Interface edits to an antibody Fv against the endolytic transglycosylase MltG

Target, bacterial MltG (possibly a single domain): MVKKLPVDQQKDLSLHQIVTLASIIEKETGAAYERPFIAGVFLNRLQKKMRLQSDPTVIYGIEGFNGNITKNDLRRPTPYNTYVISGLPPGPICSPGKEALEAVLFPAETRALYFVSRNDGTHTFSNSLKEHNRAVRKYQKRVKRENKK

Starting Fv: VH: QVQLLESGGKLVKPGGSLRLSCAASGFNIDDFSFIWIRQAPGKGLEWISYIRTMINFAIYADSLMGRFTISRDNAKNSLYLQMNSLRTEDTAVYYCARGAAIEYVGLFYVPTIAHWGQGTLVTVSS VL: DIVMTQSPLSLPVTPGEPASISCRSSQSLLDPLLGAQLEWYLQKPGQSPQLLIYLASKRDSGVPDRFSGSGSGTDFTLKISRVEAEDAGVYYCMQHRPRQRTFGGGTKVEIK

In silico complex, binder last:
């Protein structure tokens, strides 16, 4: 059972923000067992005041999305685009499932700040941009996926 | 050094309420996860609830039926357990514990329960 | 929900002799990235519990090497190669798959 805490000072994520983050995790592709690790990356980025840089949040703002995210799409200043805004979008980008919500509530403990698809339903994680860019070149034929930092 | 000190345990009548405190010293509670665990006299350990950093929501054991509420006050570096509608089966020593993360594989950590308070006794009796 | 079953419930041991404690889970505790999500705790008389083993087989800092853990995804064993008087207490296994923590019922080790 999940329940909002009665707190004197609110410095943590609200329920709305938890659901918003879970909606982003729901739209990230990957193996179900990796969702807590993806959640861990996003929570680390929020703690370090890094932009989330999540492709699903860019796609959500695109009417008539054709399957390709362009450099202009990444720069488009929509309220949801986490390549542009700091922190979480104003609200969820989908209805998150139980497993995505649980991944936010029980994230993996990690220092990872980046992840990139290995194109087999799993991801490679890293904590430096240099290592991330190396992984992008290894697993992605197009450079755009490196921006998940 | 790292210390957790539970307090507030006492004798309470059935149907009553009680608030337990867990004062942390040697570290900032906003950087860690916390667990409340209880142990009825002569019985085993039972986890009650879990709360982590950056999330102001807790997960509770279903057996508590919504009667307990954990909270965090970062300014006072303290955790609380509000217990309502107390029953005789709630009689136990209540522990506050800090989650610890042990490095396992480079970037990943394994959570454990490495720092326990001494516990505070709650007795629910007529 | 995951059920954790320990055996034996009580284990009288002569000092210097080995001891073996079994823990079985109703579901696999193996995480593909983190390994076996199984820990062992010791609660000595009058004390709060202390961590002994994590990841089924790794000793926490300061734990004597007479303690060893082993196991598969559902069947786990804690061994004490030579029991000492200070090892008396109740041993608990615990699983921590993401949603909850579940303790085994405990094994009371008594020094005879």
């Amino acid at each position: 059972m999940v329940k909002k805490l009665p707190v004197d000072q609110q410095k943590d994520l609200s329920l709305h923000q938890i659901v918003t983050l879970a909606s982003i995790i729901e739209k990230e592709t990957g193996a179900a067992y990796e969702r807590p690790f993806i959640a861990g990356v996003f929570l680390n980025r929020l703690q370090k005041k890094m932009r989330l840089q999540s492709d699903p949040t860019v796609i959500y703002g695109i009417e008539g999305f054709n399957g390709n995210i362009t450099k202009n799409d990444l720069r488009r200043p929509t309220p949801y685009n986490t390549y542009v805004i700091s922190g979480l979008p104003p609200g969820p980008i989908c209805s998150p499932g139980k497993e995505a919500l649980e991944a936010v509530l029980f994230p993996a403990e990690t220092r990872a700040l980046y992840f990139v698809s290995r194109n087999d339903g799993t991801h490679t994680f890293s904590n430096s941009l240099k290592e991330h860019n190396r992984a992008v070149r290894k697993y992605q034929k197009r450079v755009k996926r490196e921006n998940k930092k | 050094q790292v210390q957790l000190l539970e307090s507030g345990g006492k004798l309470v009548k059935p149907g009553g309420s009680l608030r337990l405190s867990c004062a942390a010293s040697g570290f900032n509670i906003d950087d860690f996860s916390f667990i409340w665990i209880r142990q009825a006299p002569g019985k085993g350990l039972e986890w009650i609830s879990y709360i982590r950093t950056m999330i102001n929501f807790a997960i509770y054991a279903d057996s508590l039926m919504g009667r307990f509420t954990i909270s965090r006050d970062n300014a006072k570096n303290s955790l609380y357990l509000q217990m309502n509608s107390l029953r005789t089966e709630d009689t136990a020593v209540y522990y506050c514990a800090r989650g610890a993360a042990i490095e396992y594989v480079g970037l990943f950590y394994v959570p454990t329960i490495a720092h326990w308070g001494q516990g505070t006794l709650v007795t629910v009796s007529s | 929900d995951i059920v954790m079953t320990q055996s034996p419930l009580s284990l009288p041991v002569t000092p210097g002799e080995p001891a073996s404690i079994s823990c079985r889970s109703s579901q696999s505790l193996l995480d593909p990235l983190l390994g076996a999500q199984l820990e062992w705790y010791l609660q000595k008389p009058g004390q709060s519990p202390q961590l002994l083993i994590y990841l089924a087989s790794k000793r926490d800092s300061g734990v004597p090497d007479r303690f060893s853990g082993s196991g598969s995804g559902t069947d786990f064993t804690l061994k004490i190669s030579r029991v000492e008087a200070e090892d008396a207490g109740v041993y608990y296994c615990m699983q921590h798959r993401p949603r909850q923590r579940t303790f085994g019922g405990g094994t009371k080790v008594e020094i005879k």

The starting heavy-chain CDR-H2 loop lay against the target's N-terminal segment, Phe106 and Pro107, while CDR-H3 followed target Glu109 to Ala112 and reached Phe125. Light-chain loops met target Tyr33, Phe37 and Glu102. Numbering is sequential along each chain. All structures and changes in binding were predicted, not measured.

Heavy-chain Y50N/R52E made predicted binding weaker than the start. Tyr50 had made no steady contact, whereas Arg52 rested on target Pro107. The candidate could not be placed reliably, leaving the effects of ring removal and charge reversal unresolved.

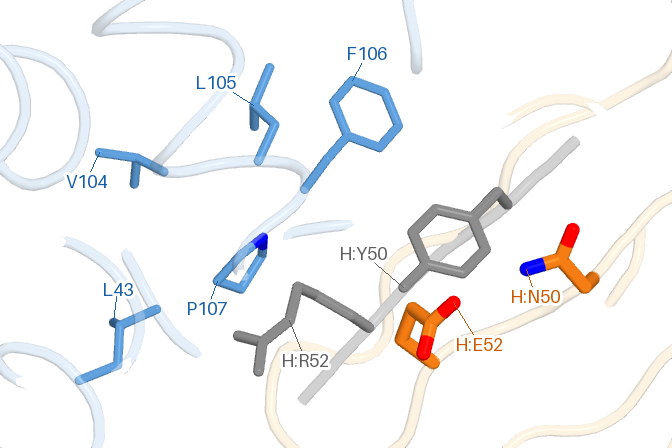
Heavy-chain Y50N/R52E near target Phe106 and Pro107, with old side chains gray, new ones orange and target residues blue. These views use one predicted model apiece and draw its polar contacts as dashes; only those that persist from model to model count as bonds in the text.

The expected effect of heavy-chain P111K was weaker binding. Pro111 had no lasting target contact, and no dependable pose emerged with lysine. Proline's rigidity may have helped shape CDR-H3.

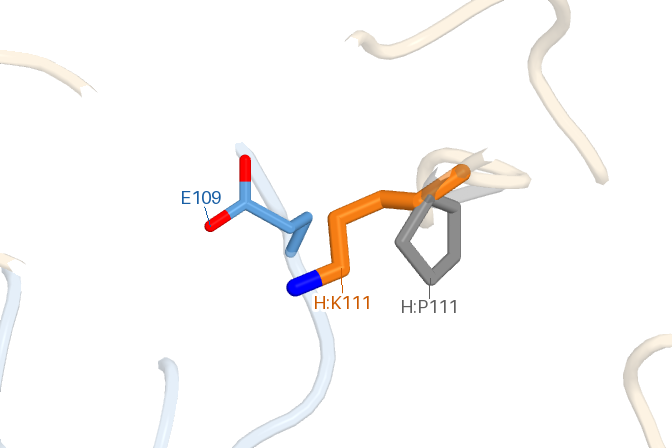
Heavy-chain P111K near target Glu109.

Under heavy-chain I55F/A58V, predicted affinity went up, and this candidate became the working design. Ile55 had only grazed the target, but Phe55 settled against target Asp12, Leu13 and Leu43, plausibly burying more hydrophobic surface. Heavy-chain position 58 exchanged a backbone hydrogen bond with target Lys3 for contact with Gln9. The pose shifted, with CDR-H2 losing contacts to target Leu5, and neither edit could be credited alone.

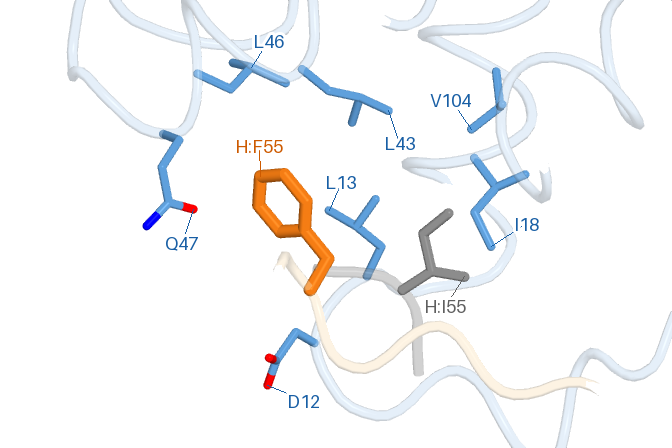
Heavy-chain I55F among target Asp12, Leu13 and Leu43.

Light-chain D31Q made essentially no difference to computed binding and was not kept. Asp31 had merely brushed target Phe37, and glutamine found no steady partner, so the charge seemed to contribute little.

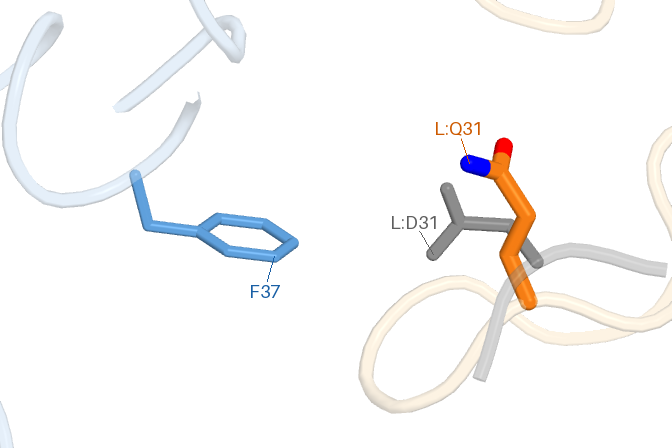
Light-chain D31Q beside target Phe37.

The predicted effect of heavy-chain F57S/L107V was neither stronger nor weaker binding, and the working design stood. Ser57 gave up the ring's packing against target Leu13, Leu43, Leu105 and Pro107, while Val107 preserved backbone hydrogen bonds to target Thr110 and Arg111. A salt bridge gained between heavy-chain Glu103 and target Arg111 may have offset the losses.

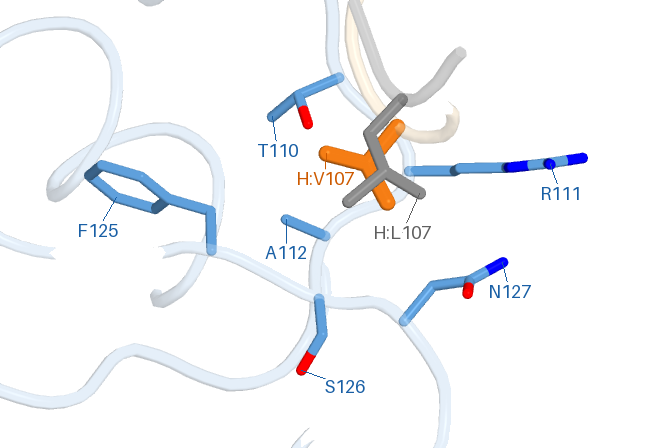
Heavy-chain L107V near target Thr110, Arg111 and Phe125.

Under heavy-chain R52Y/Y109F, modelled affinity fell sharply, and no reliable pose remained. Arg52 had hydrogen-bonded to the backbone of target Pro107 and formed a salt bridge with Glu109, which neutral tyrosine could not reproduce. Heavy-chain Tyr109 had hydrogen-bonded to target Arg111, so both edits removed an engaged polar group.

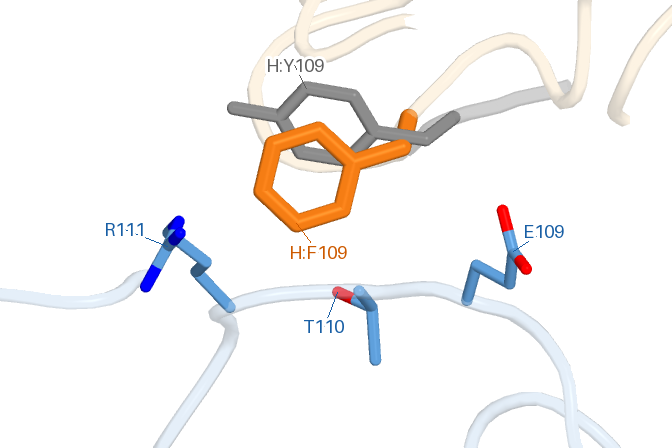
Heavy-chain Y109F beside target Glu109, Thr110 and Arg111.

Heavy-chain F55S/Y109T made predicted binding weaker. In a shifted pose, Ser55 only skimmed target Asp12 and Gln47. Heavy-chain Thr109 kept its backbone bond to target Glu109 but lost the ring's packing and the hydrogen bond to Arg111. Both small side chains probably left surface uncovered.

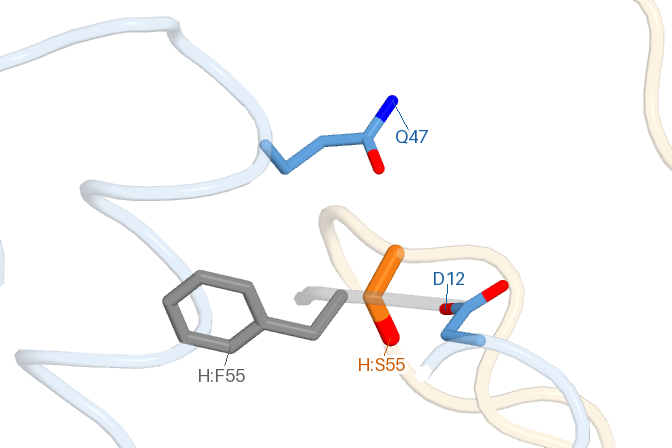
Heavy-chain F55S near target Asp12 and Gln47, with the old binder laid onto the new pose.

The expected effect of heavy-chain F57S/Y109F was stronger binding, and both edits were carried forward. The pose shifted, and Ser57 hydrogen-bonded to the backbone of target Leu105 and touched Phe106. Heavy-chain Phe109 retained its backbone bond and ring packing without the hydrogen bond to target Arg111, which now paired with heavy-chain Glu103. Neither edit had brought a gain with its earlier partner, so the benefit may have depended on the combination.

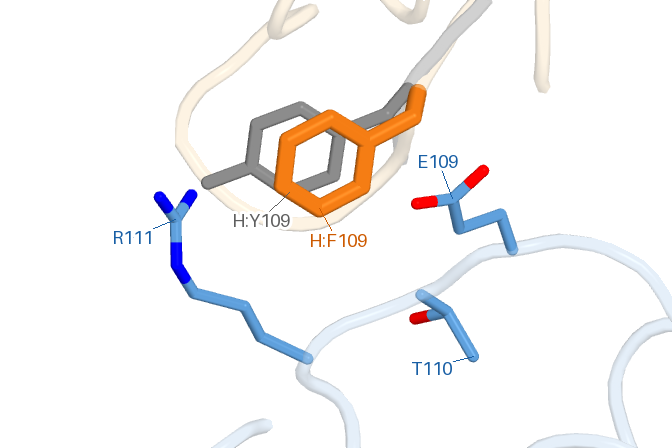
Heavy-chain Y109F with target Glu109, Thr110 and Arg111.

Under heavy-chain F108L, computed affinity went down. Phe108 had spanned target Phe37, Thr110 and Phe125, whereas leucine reached only Phe37 and the pose moved. The broad ring appeared better suited to bridging the two target aromatics.

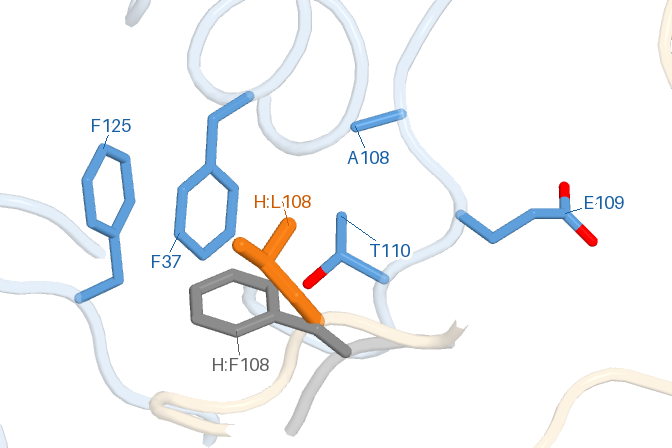
Heavy-chain F108L among target Phe37, Thr110 and Phe125.

Heavy-chain R52Y/E103L made predicted binding much weaker and the pose uncertain. The edits removed the arginine that bonded to target Pro107 and the carboxylate that paired with target Arg111. A second large loss involving R52Y pointed to heavy-chain Arg52, although it was never changed alone.

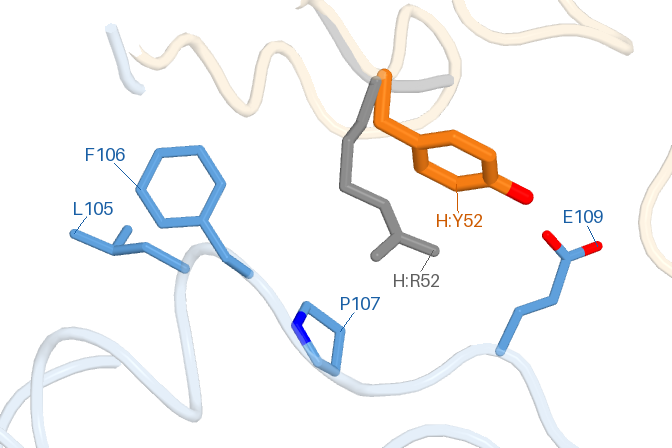
Heavy-chain R52Y laid onto the earlier pose, near target Phe106, Pro107 and Glu109.

The modelled effect of heavy-chain A101V/L107T was weaker binding. Val101 gained contact with target Glu109, while heavy-chain Thr107 kept its backbone bonds but no longer packed against target Ser126 and Asn127. Similarly sized valine had held those contacts earlier, so threonine's polarity was a possible cause.

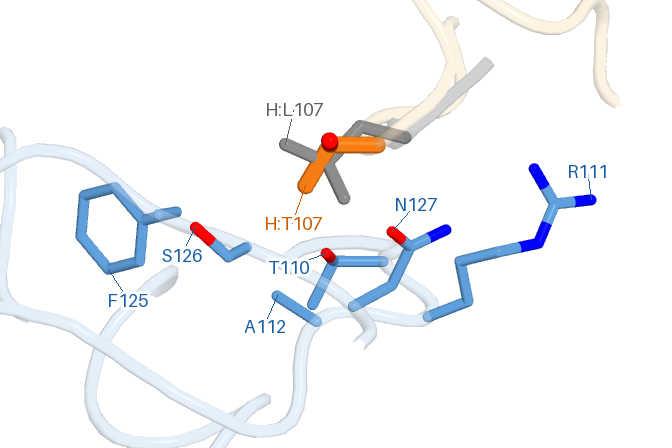
Heavy-chain L107T near target Phe125, Ser126 and Asn127.

Under light-chain H96S, predicted affinity held steady, and the edit was dropped. Neither histidine nor serine at this CDR-L3 position engaged the target consistently.

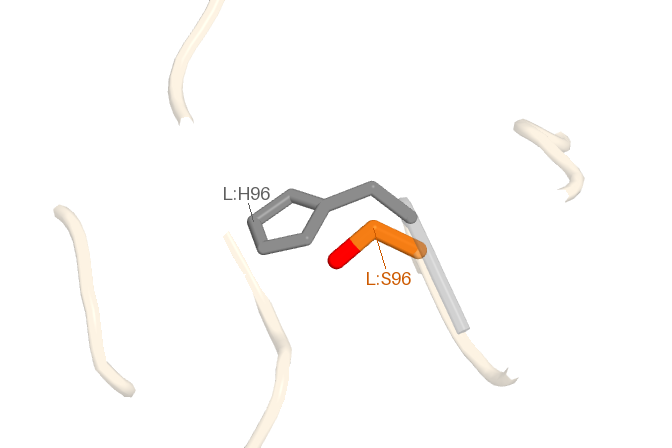
Light-chain H96S, with no target residue close enough to draw.

Heavy-chain S57Y made computed binding much weaker. Tyrosine lay against target Leu105 but lost serine's hydrogen bond to that backbone and its contact with Phe106, and the pose shifted. Phenylalanine had been tolerated here earlier, so any preference for a small residue probably belonged to the newer pose.

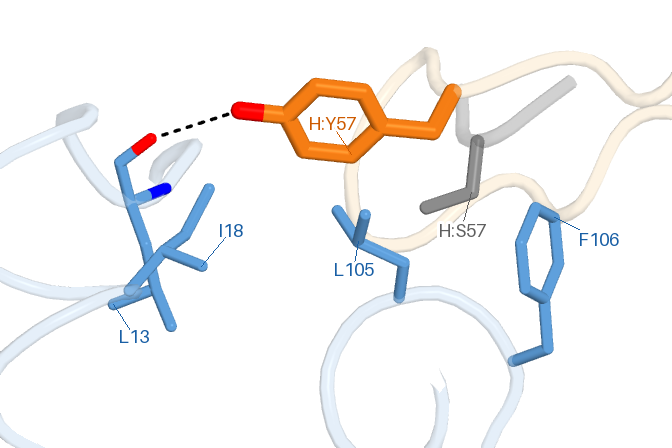
Heavy-chain S57Y near target Leu105 and Phe106.

The expected effect of heavy-chain F108L with light-chain L33M was much weaker binding, with no trustworthy pose. Both original side chains had touched target Phe37 and Phe125. The loss exceeded that of F108L alone, suggesting that flexible methionine further loosened this shared patch.

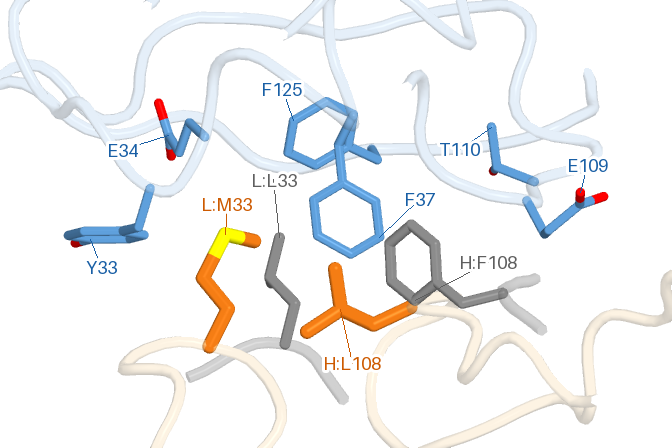
Heavy-chain F108L and light-chain L33M among target Tyr33, Phe37 and Phe125.

Under heavy-chain F55K with light-chain R99Y, predicted affinity dropped steeply, and the complex could not be modelled confidently. Lysine put a positive charge where Phe55 had lain against target Lys11, Asp12 and Leu13, while tyrosine removed Arg99's salt bridge to target Glu102. Either could have been responsible.

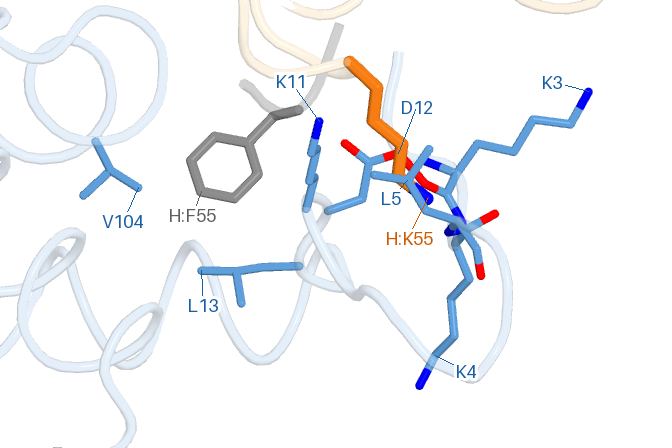
Heavy-chain F55K laid onto the earlier pose, near target Lys11, Asp12 and Leu13.

Light-chain L33I made predicted binding stronger and joined the working design. Isoleucine stayed against target Tyr33 and Phe37 but lost Phe125, so local contacts did not explain the gain. It may have come from the accompanying shift in pose, which brought heavy-chain Tyr50 onto target Phe106 and gave target Asp8 a salt bridge with heavy-chain Arg52 and a hydrogen bond from the heavy-chain Thr53 backbone.

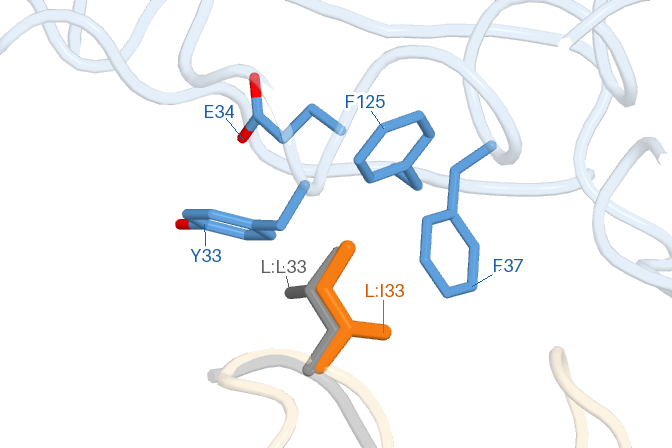
Light-chain L33I among target Tyr33, Phe37 and Phe125.

The computed effect of heavy-chain H115V was neither stronger nor weaker binding, and histidine was retained. Neither residue made steady target contact from the base of CDR-H3.

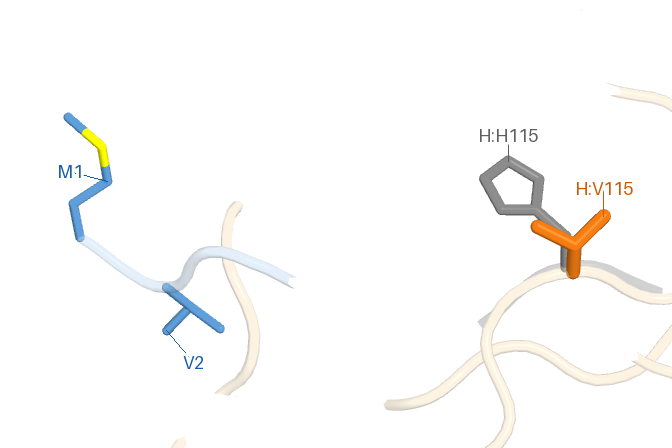
Heavy-chain H115V with target Met1 and Val2.

The best design carried heavy-chain I55F/F57S/A58V/Y109F and light-chain L33I. It was predicted to bind far better than the start, with moderate confidence in its interface.

Final Fv: VH: QVQLLESGGKLVKPGGSLRLSCAASGFNIDDFSFIWIRQAPGKGLEWISYIRTMFNSVIYADSLMGRFTISRDNAKNSLYLQMNSLRTEDTAVYYCARGAAIEYVGLFFVPTIAHWGQGTLVTVSS VL: DIVMTQSPLSLPVTPGEPASISCRSSQSLLDPILGAQLEWYLQKPGQSPQLLIYLASKRDSGVPDRFSGSGSGTDFTLKISRVEAEDAGVYYCMQHRPRQRTFGGGTKVEIK

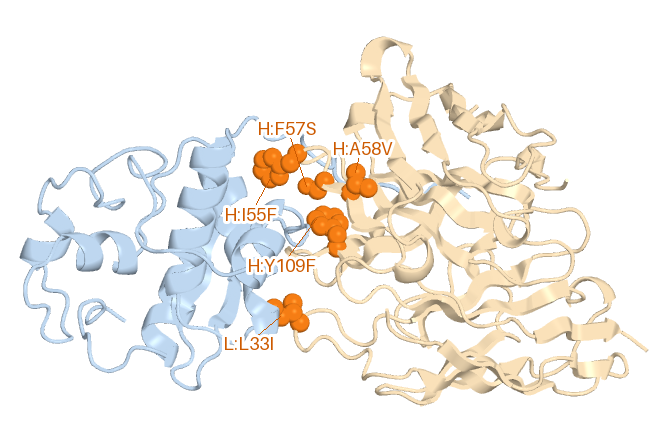
The final complex, with the target pale blue, the binder pale orange and side chains that differ from the start as orange spheres.

Overall, the predictions favored a CDR-H3 backbone hydrogen-bonded along target Glu109 to Arg111, with a nonpolar residue at heavy-chain 107, aromatic rings at 108 and 109, and an acidic residue at 103 facing target Arg111. In CDR-H2 they favored arginine at 52, a large hydrophobic side chain at 55 and, in the later pose, serine at 57 bonded to the target backbone. On the light-chain side, isoleucine was preferred at 33 against target Tyr33 and Phe37, and Arg99 supplied a charge partner for target Glu102.

Single edits argued against leucine at heavy-chain 108, tyrosine at 57 and lysine in place of Pro111. Paired edits argued, less directly, against small polar or charged residues at heavy-chain 55, threonine at 107 or 109, and removal of the interface's charged side chains. Edits at light-chain 31 and 96 and heavy-chain 115 left predicted binding about the same.